User: A glutamate juts from a helix, with aspartates close by, on a cyclic nucleotide-binding domain-containing protein from Acanthopleuribacteraceae. That protein is the target, and the binder is a nanobody.

The target sequence, possibly a single domain, is MNTMAQIEIILFLREVKLFQYCSASEILGIAGIAHERVFPADQTIYLPGDPTEFLFCVVEGHIQLEQPDEHGNSESKVLGPHEAFGHREILSGRLRRGTAIAQTETRVLTIDSEDFFDLMANNIEIVKALFRKMLSPT

The starting nanobody is QVQLVESGGGLVQPGGSLRLSCVDSRSILSNYYANWYRQAPGKERELVAALKTRGIASYADSVKGRFTISRDNAKNTVYLQMRDLKPEDTAVYYCNLRLKNSVTPLPWGQGTQVTVSS

This is the structural model for those sequences.
């Protein structure tokens, strides 16, 4: 397993769509709480109803994400590098609404939910950046 | 090897109460996310209650208002207080502990059986 150097984590996080409005200082804070993990192909990362303990950013590989759409029908999508998942339930205080599975061997950064809220509590600009991203039309 | 020990299950009539306990003598529970799952025969395991390290609790819709998860750090014990039990609550209940910042929880224990019947 190749461990990313701190500078590599920072440069990667600057390209994560969820954090696109964060400043360099805010990215440094996020990098300081991020942990690298590798999931083998076909590994289930979470299931509907699971607790929301982490959010994830894809570094390399692909994640199959299945969750209900607004009509209750199953919706499937594949996430690749620089995409985040698992953050919406953390931010809204819900349990997992869907299934996340590593489609291939997949490297991610994990961010613990409580550490993320602590970071935001100590820097409102991160909260503003997230609101700007998540409330924008795609 | 470290194993979680669940206890407090039993046979109870509808409307009754039970308190489940979960102990791991080698863990400092304040550093762990604590969860209760259950599995009924022929069904998939489901989360019942989750407790984050700072005390925020979450519950499955089917048990909200009837179950309470808590911890007692002095006794190194996680609890699930179950009230107004219904036949559909019949299952084996499992405690699940995950150290903060670990993606791997502690190994499952053997669980404790709860049976609700008239």
């Amino acid at each position: 397993m190749n461990t990313m150097a701190q500078i590599e984590i920072i440069l990667f996080l600057r390209e994560v769509k969820l954090f696109q409005y964060c400043s360099a200082s805010e990215i440094l804070g996020i990098a300081g709480i991020a942990h690298e993990r590798v999931f083998p192909a076909d590994q289930t990362i979470y299931l509907p109803g699971d607790p929301t303990e982490f959010l994830f950013c894809v570094v390399e590989g692909h994640i199959q994400l299945e969750q209900p759409d607004e009509h209750g029908n199953s919706e499937s999508k594949v996430l690749g590098p620089h995409e985040a998942f698992g953050h919406r339930e953390i931010l809204s205080g819900r349990l997992r609404r869907g299934t996340a599975i590593a489609q291939t061997e997949t490297r991610v950064l994990t961010i613990d939910s409580e550490d993320f809220f602590d970071l935001m509590a100590n820097n409102i600009e991160i909260v503003k950046a997230l609101f700007r991203k998540m409330l924008s039309p795609t | 090897q470290v194993q979680l020990v669940e206890s407090g299950g039993g046979l109870v009539q509808p409307g009754g109460s039970l308190r489940l306990s979960c102990v791991d003598s080698r863990s400092i529970l304040s550093n762990y996310y604590a969860n209760w799952y259950r599995q009924a025969p022929g069904k998939e395991r489901e989360l019942v209650a989750a407790l984050k390290t700072r005390g925020i609790a979450s519950y499955a819709d089917s048990v909200k208002g009837r179950f309470t998860i808590s911890r007692d750090n002095a006794k190194n014990t996680v609890y699930l207080q179950m009230r107004d039990l219904k036949p559909e609550d019949t299952a084996v209940y499992y405690c699940n502990l995950r150290l903060k910042n670990s993606v791997t929880p502690l190994p499952w224990g053997q669980g404790t059986q709860v049976t609700v019947s008239s």

How do they meet?

Advisor: Numbering each chain sequentially, that glutamate is the target's Glu114, beside Asp112, Asp115 and Asp118. All three nanobody CDRs reach this acidic patch, and the site extends to the target's Glu53, Phe54 and Leu95. Every structure and outcome here is computed, with each mutation's effect inferred from a predicted interface rather than measured.

User: Is the nanobody predicted to attach better after changing arginine 54 to histidine?

Advisor: No, far less well. In CDR2, Arg54 lies against the target's Glu114 and forms a salt bridge with Asp118. The mutant has no reliable modelled placement, so the lost charge is only a possible cause.

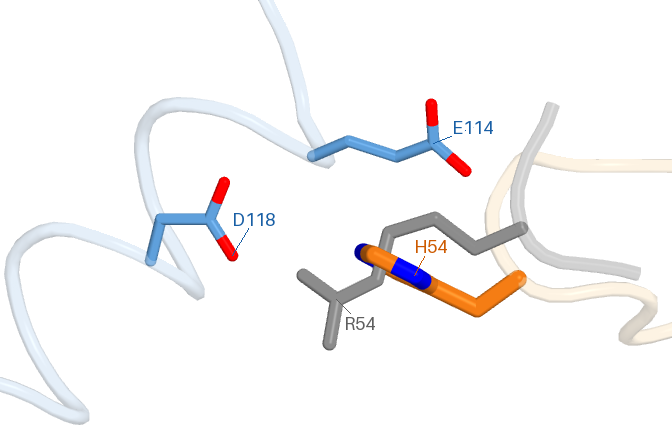
Arginine 54 to histidine, overlaid on the earlier pose near Glu114 and Asp118, with the old side chain gray, the new one orange and target residues blue. Each close-up shows one of several predicted models, with close polar atoms joined by dashes; the text follows the consensus of the predictions, so the two can differ.

User: Is predicted affinity enhanced by combining tyrosine 33 to arginine, lysine 52 to tyrosine, lysine 100 to arginine and asparagine 101 to histidine?

Advisor: No, it is greatly diminished. The original residues all bond to the target's stretch from Asp112 to Asp115. The mutant finds no dependable pose, and no single mutation can be blamed.

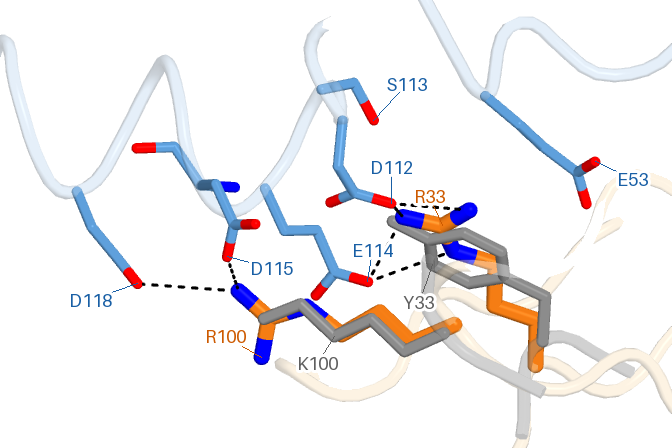
Tyrosine 33 to arginine and lysine 100 to arginine, near the target's Glu53, Asp112, Glu114 and Asp115.

User: True or false: threonine 53 to arginine binds less tightly than the current lead, still the starting design.

Advisor: False; predicted binding is roughly equal. In CDR2, Thr53 hydrogen-bonds to the target's Glu114. Arginine adds salt bridges to Asp112, Glu114 and Asp115, but the nanobody's Lys100 loses its hold on Asp112 and Glu114. The positive side chains may simply trade partners, and threonine stays.

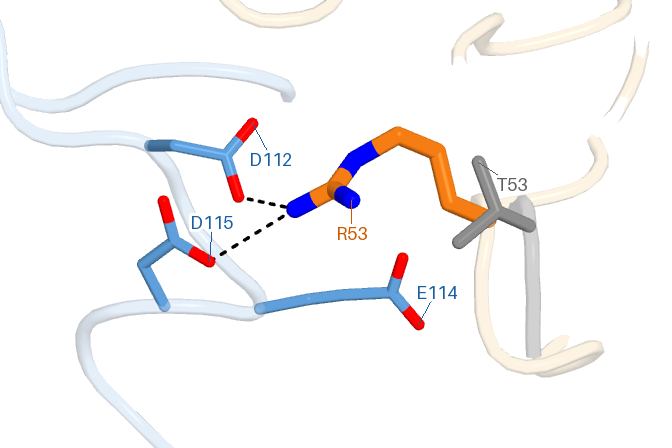
Threonine 53 to arginine beside the target's Asp112, Glu114 and Asp115.

User: Does arginine 98 to glutamine improve attachment?

Advisor: No, it is predicted to attach less well. Glutamine still touches the target's Glu53 and Phe54 from CDR3, but cannot keep arginine's salt bridge with Glu53, which suggests the charge matters. The nanobody's Asn101 also loses its hydrogen bond to the target's Asp115.

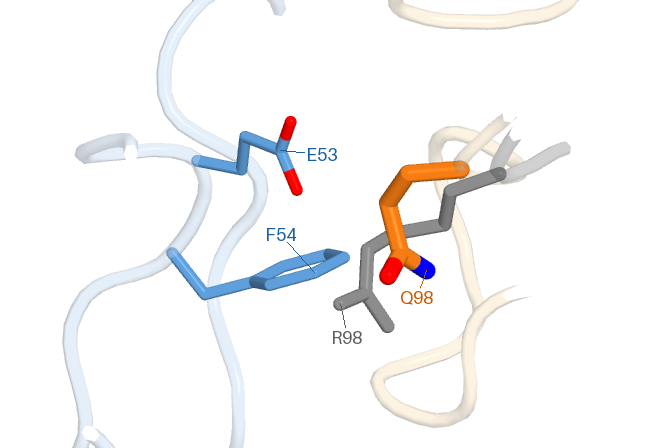
Arginine 98 to glutamine beside the target's Glu53 and Phe54.

User: Does serine 58 to leucine enhance affinity over the current lead?

Advisor: Yes, modelled affinity is enhanced, and this mutant becomes the current lead. Both CDR2 residues rest against the target's Leu95, but the larger, nonpolar leucine probably covers it better. The gain comes despite some lost nanobody contacts with the target's Glu114 and Asp115.

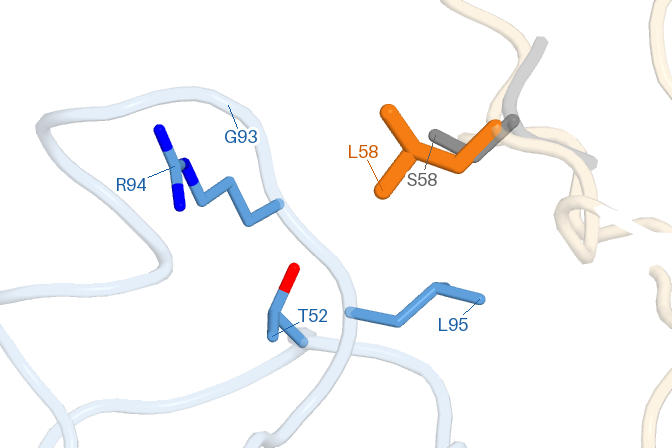
Serine 58 to leucine beside the target's Gly93, Arg94 and Leu95.

User: True or false: lysine 52 to tyrosine, on its own, loosens binding.

Advisor: True, it is expected to bind less tightly. From CDR2, tyrosine still hydrogen-bonds to the target's Thr52 and touches Glu114, but lacks lysine's bond to Ser113. A flexible, positive side chain seems better suited to these acidic surroundings.

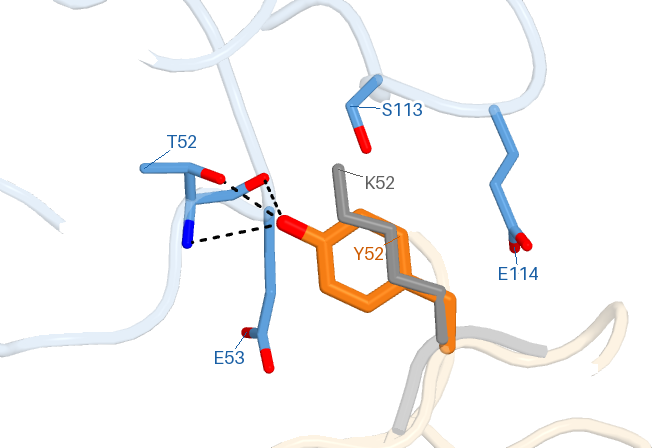
Lysine 52 to tyrosine among the target's Thr52, Glu53, Ser113 and Glu114.

User: Does the nanobody attach better with threonine 53 to serine?

Advisor: No, predicted attachment is far poorer. Serine lacks only a methyl group and makes the same hydrogen bonds to the target's Glu114, so the contacts do not explain the drop.

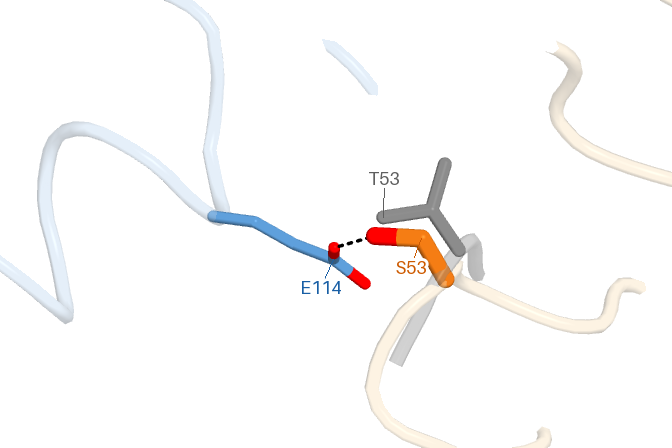
Threonine 53 to serine beside the target's Glu114.

User: Is affinity enhanced by arginine 98 to glutamate?

Advisor: No, computed affinity is sharply diminished, and no trustworthy pose emerges. Arginine pairs with the target's Glu53, which a glutamate would presumably repel. That fits the milder loss with neutral glutamine.

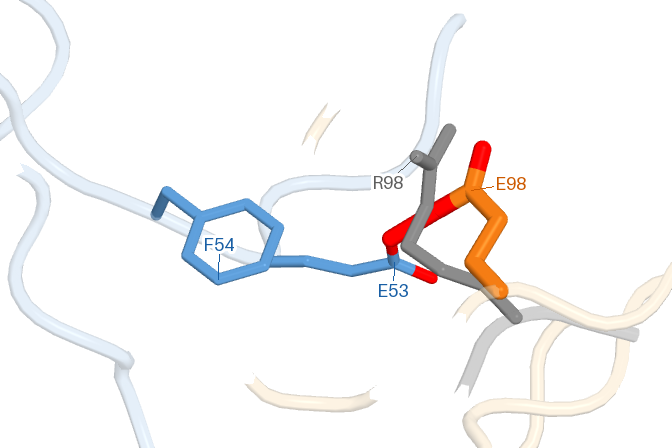
Arginine 98 to glutamate near the target's Glu53 and Phe54.

User: True or false: valine 103 to leucine binds less tightly than the current lead.

Advisor: False; it is predicted to bind more tightly, and joins Leu58 in the current lead. In CDR3, valine touches the target's Arg37 and Phe54. The longer leucine also reaches Phe39, probably burying more of this aromatic surface.

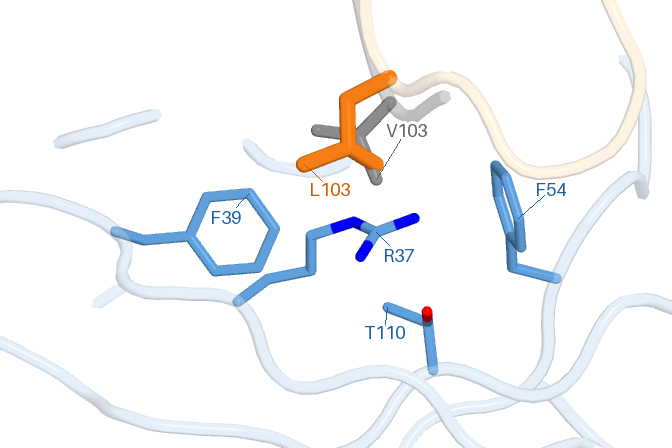
Valine 103 to leucine against the target's Arg37, Phe39 and Phe54.

User: With both leucines present, does threonine 53 to arginine improve attachment?

Advisor: No, modelled attachment is about as before, so threonine remains. Arginine forms salt bridges with the target's Asp112 and Asp115, but the nanobody's Lys100 again leaves Asp112, perhaps offsetting the gain.

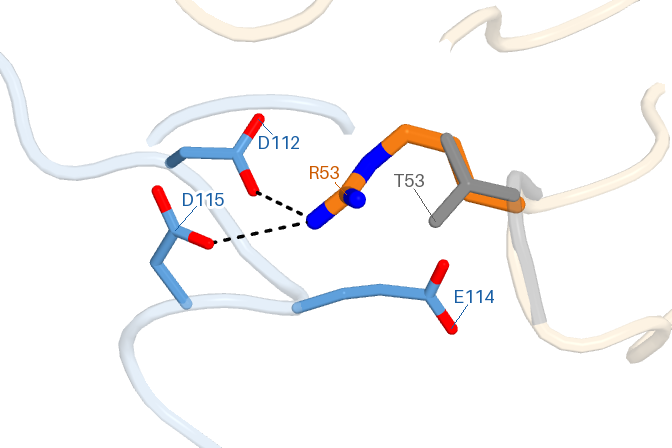
Threonine 53 to arginine near the target's Asp112, Glu114 and Asp115.

User: Does arginine 54 to histidine enhance affinity in this background?

Advisor: No, predicted affinity is diminished. Histidine keeps the contacts with the target's Glu114, but the salt bridge to Asp118 becomes a hydrogen bond. A mostly neutral ring probably attracts that acid less.

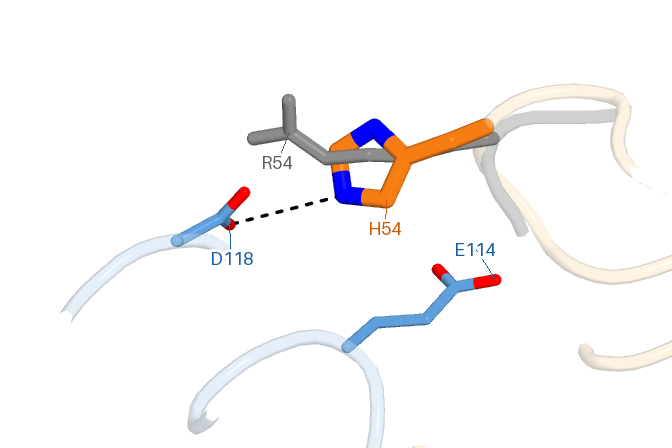
Arginine 54 to histidine beside the target's Glu114 and Asp118.

User: True or false: lysine 52 to tryptophan, threonine 53 to valine, tyrosine 59 to phenylalanine and leucine 103 to tyrosine together loosen binding.

Advisor: True, predicted binding is much weaker. Trp52 reaches the target's Phe117 but loses lysine's hydrogen bond to Thr52, and Val53 has no hydroxyl to offer Glu114. The nanobody's Tyr103 keeps leucine's partners, while position 59 only grazes the target either way. The lost polar bonds are plausible causes, though the effects cannot be separated.

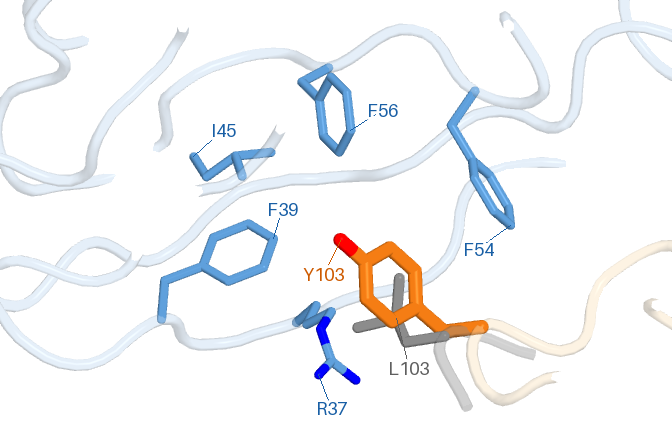
Leucine 103 to tyrosine near the target's Arg37, Phe39 and Phe54.

User: Is attachment better after asparagine 35 to lysine?

Advisor: No, it is expected to attach less well. In CDR1, Asn35 touches the target's Pro51 and hydrogen-bonds to Glu53. Lysine makes that bond a salt bridge, but the nanobody's Tyr33 stops resting against the target's Asp112. The longer side chain may crowd the spot.

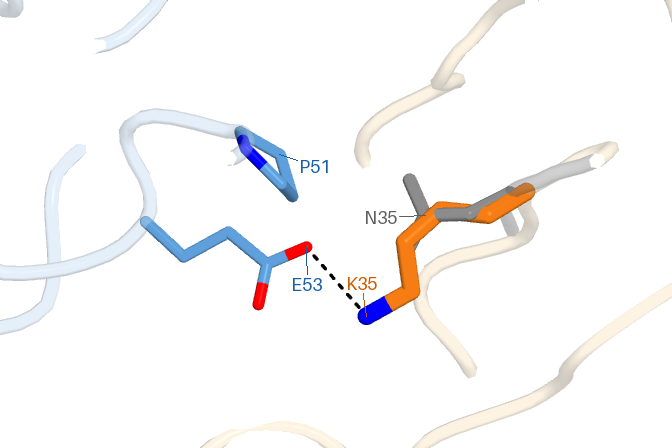
Asparagine 35 to lysine beside the target's Pro51 and Glu53.

User: Is affinity enhanced by combining threonine 53 to arginine, arginine 54 to histidine, isoleucine 56 to serine and leucine 99 to proline?

Advisor: Yes, computed affinity is enhanced, and all four enter the current lead. Arg53 forms salt bridges with the target's Asp112 and Asp115, while His54 rests on Asp118 and hydrogen-bonds to it. Positions 56 and 99 have no lasting target contact before or after, though proline may stiffen CDR3. Alone, Arg53 makes little difference and His54 is unfavorable, so no one mutation can take the credit.

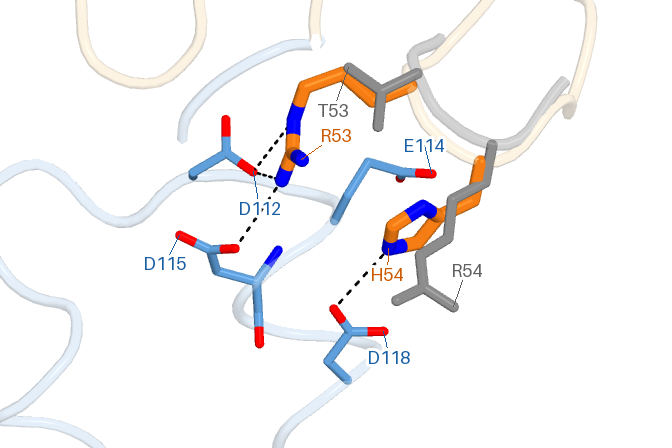
Threonine 53 to arginine and arginine 54 to histidine, along the target's Asp112, Glu114, Asp115 and Asp118.

User: True or false: tyrosine 33 to phenylalanine, leucine 58 to phenylalanine, tyrosine 59 to proline and arginine 98 to leucine together bind less tightly than the current lead.

Advisor: True, modelled binding is far looser. Without a hydroxyl, Phe33 loses the hydrogen bonds to the target's Asp112 and the Glu114 backbone. Leu98 gives up the salt bridge to the target's Glu53, Phe58 loses touch with its Arg94, and position 59 stays marginal. This fits the earlier losses at position 98, but any of the four may contribute.

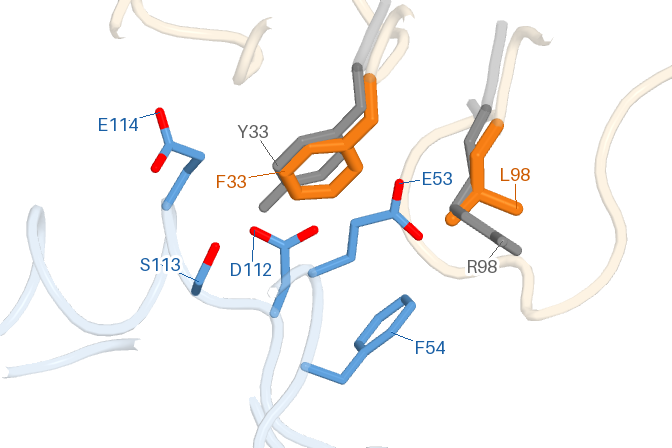
Tyrosine 33 to phenylalanine and arginine 98 to leucine, near the target's Glu53, Phe54, Asp112 and Glu114.

User: Does the nanobody attach better with asparagine 35 to tryptophan?

Advisor: No, it is predicted to attach far less well. Tryptophan touches the target's Pro51 and Glu53 without asparagine's hydrogen bond, and the nanobody's Lys52 loses its bonds to the target's Thr52 and Ser113. As with lysine here, extra bulk seems to disturb the neighbors.

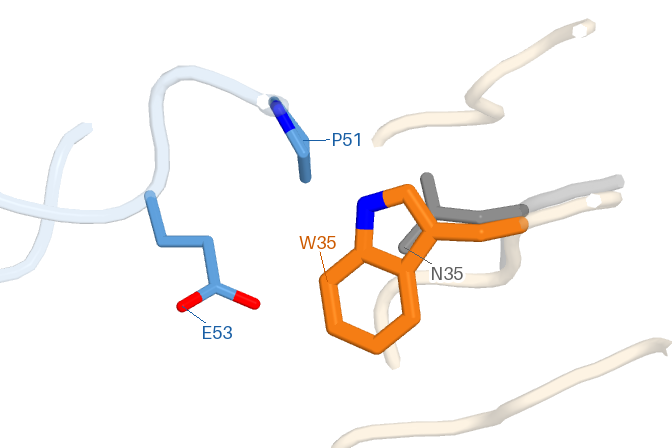
Asparagine 35 to tryptophan beside the target's Pro51 and Glu53.

User: Which design is best overall?

Advisor: The one carrying Arg53, His54, Ser56, Leu58, Pro99 and Leu103, whose confidently modelled interface is predicted to be far better than the starting one.

Its sequence is QVQLVESGGGLVQPGGSLRLSCVDSRSILSNYYANWYRQAPGKERELVAALKRHGSALYADSVKGRFTISRDNAKNTVYLQMRDLKPEDTAVYYCNLRPKNSLTPLPWGQGTQVTVSS

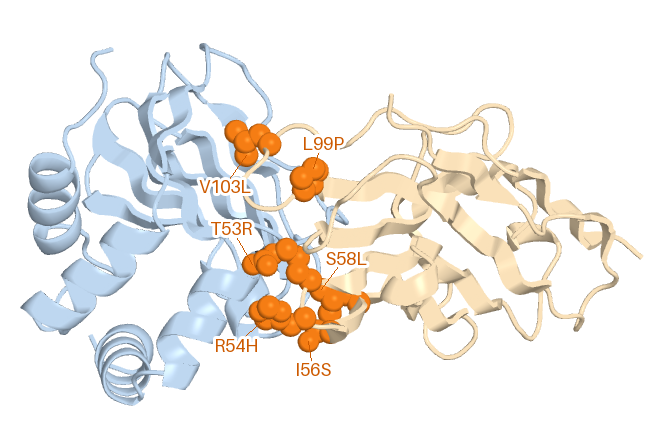
The final complex, with the target pale blue, the nanobody pale orange and side chains that differ from the start as orange spheres.

User: What does this target want from a binder?

Advisor: The predictions favor positive charges and hydrogen-bond donors facing its acids. That means the nanobody's Arg98 against the target's Glu53, with compact Asn35 alongside, and Lys52 reaching the target's Thr52 and Ser113. The nanobody's Tyr33, Arg53, His54 and Lys100 cover the target's patch from Asp112 to Asp118, though Arg53 and His54 are favored only in combination with Ser56 and Pro99.

On the nonpolar flanks, the predictions favor leucine at nanobody position 58, against the target's Leu95, and at 103, against its Phe39 and Phe54. They disfavor neutral or negative residues at nanobody position 98, bulk at 35, aromatic rings at 52 and serine at 53. An added salt bridge brings no sure gain when a neighbor loses its own contacts.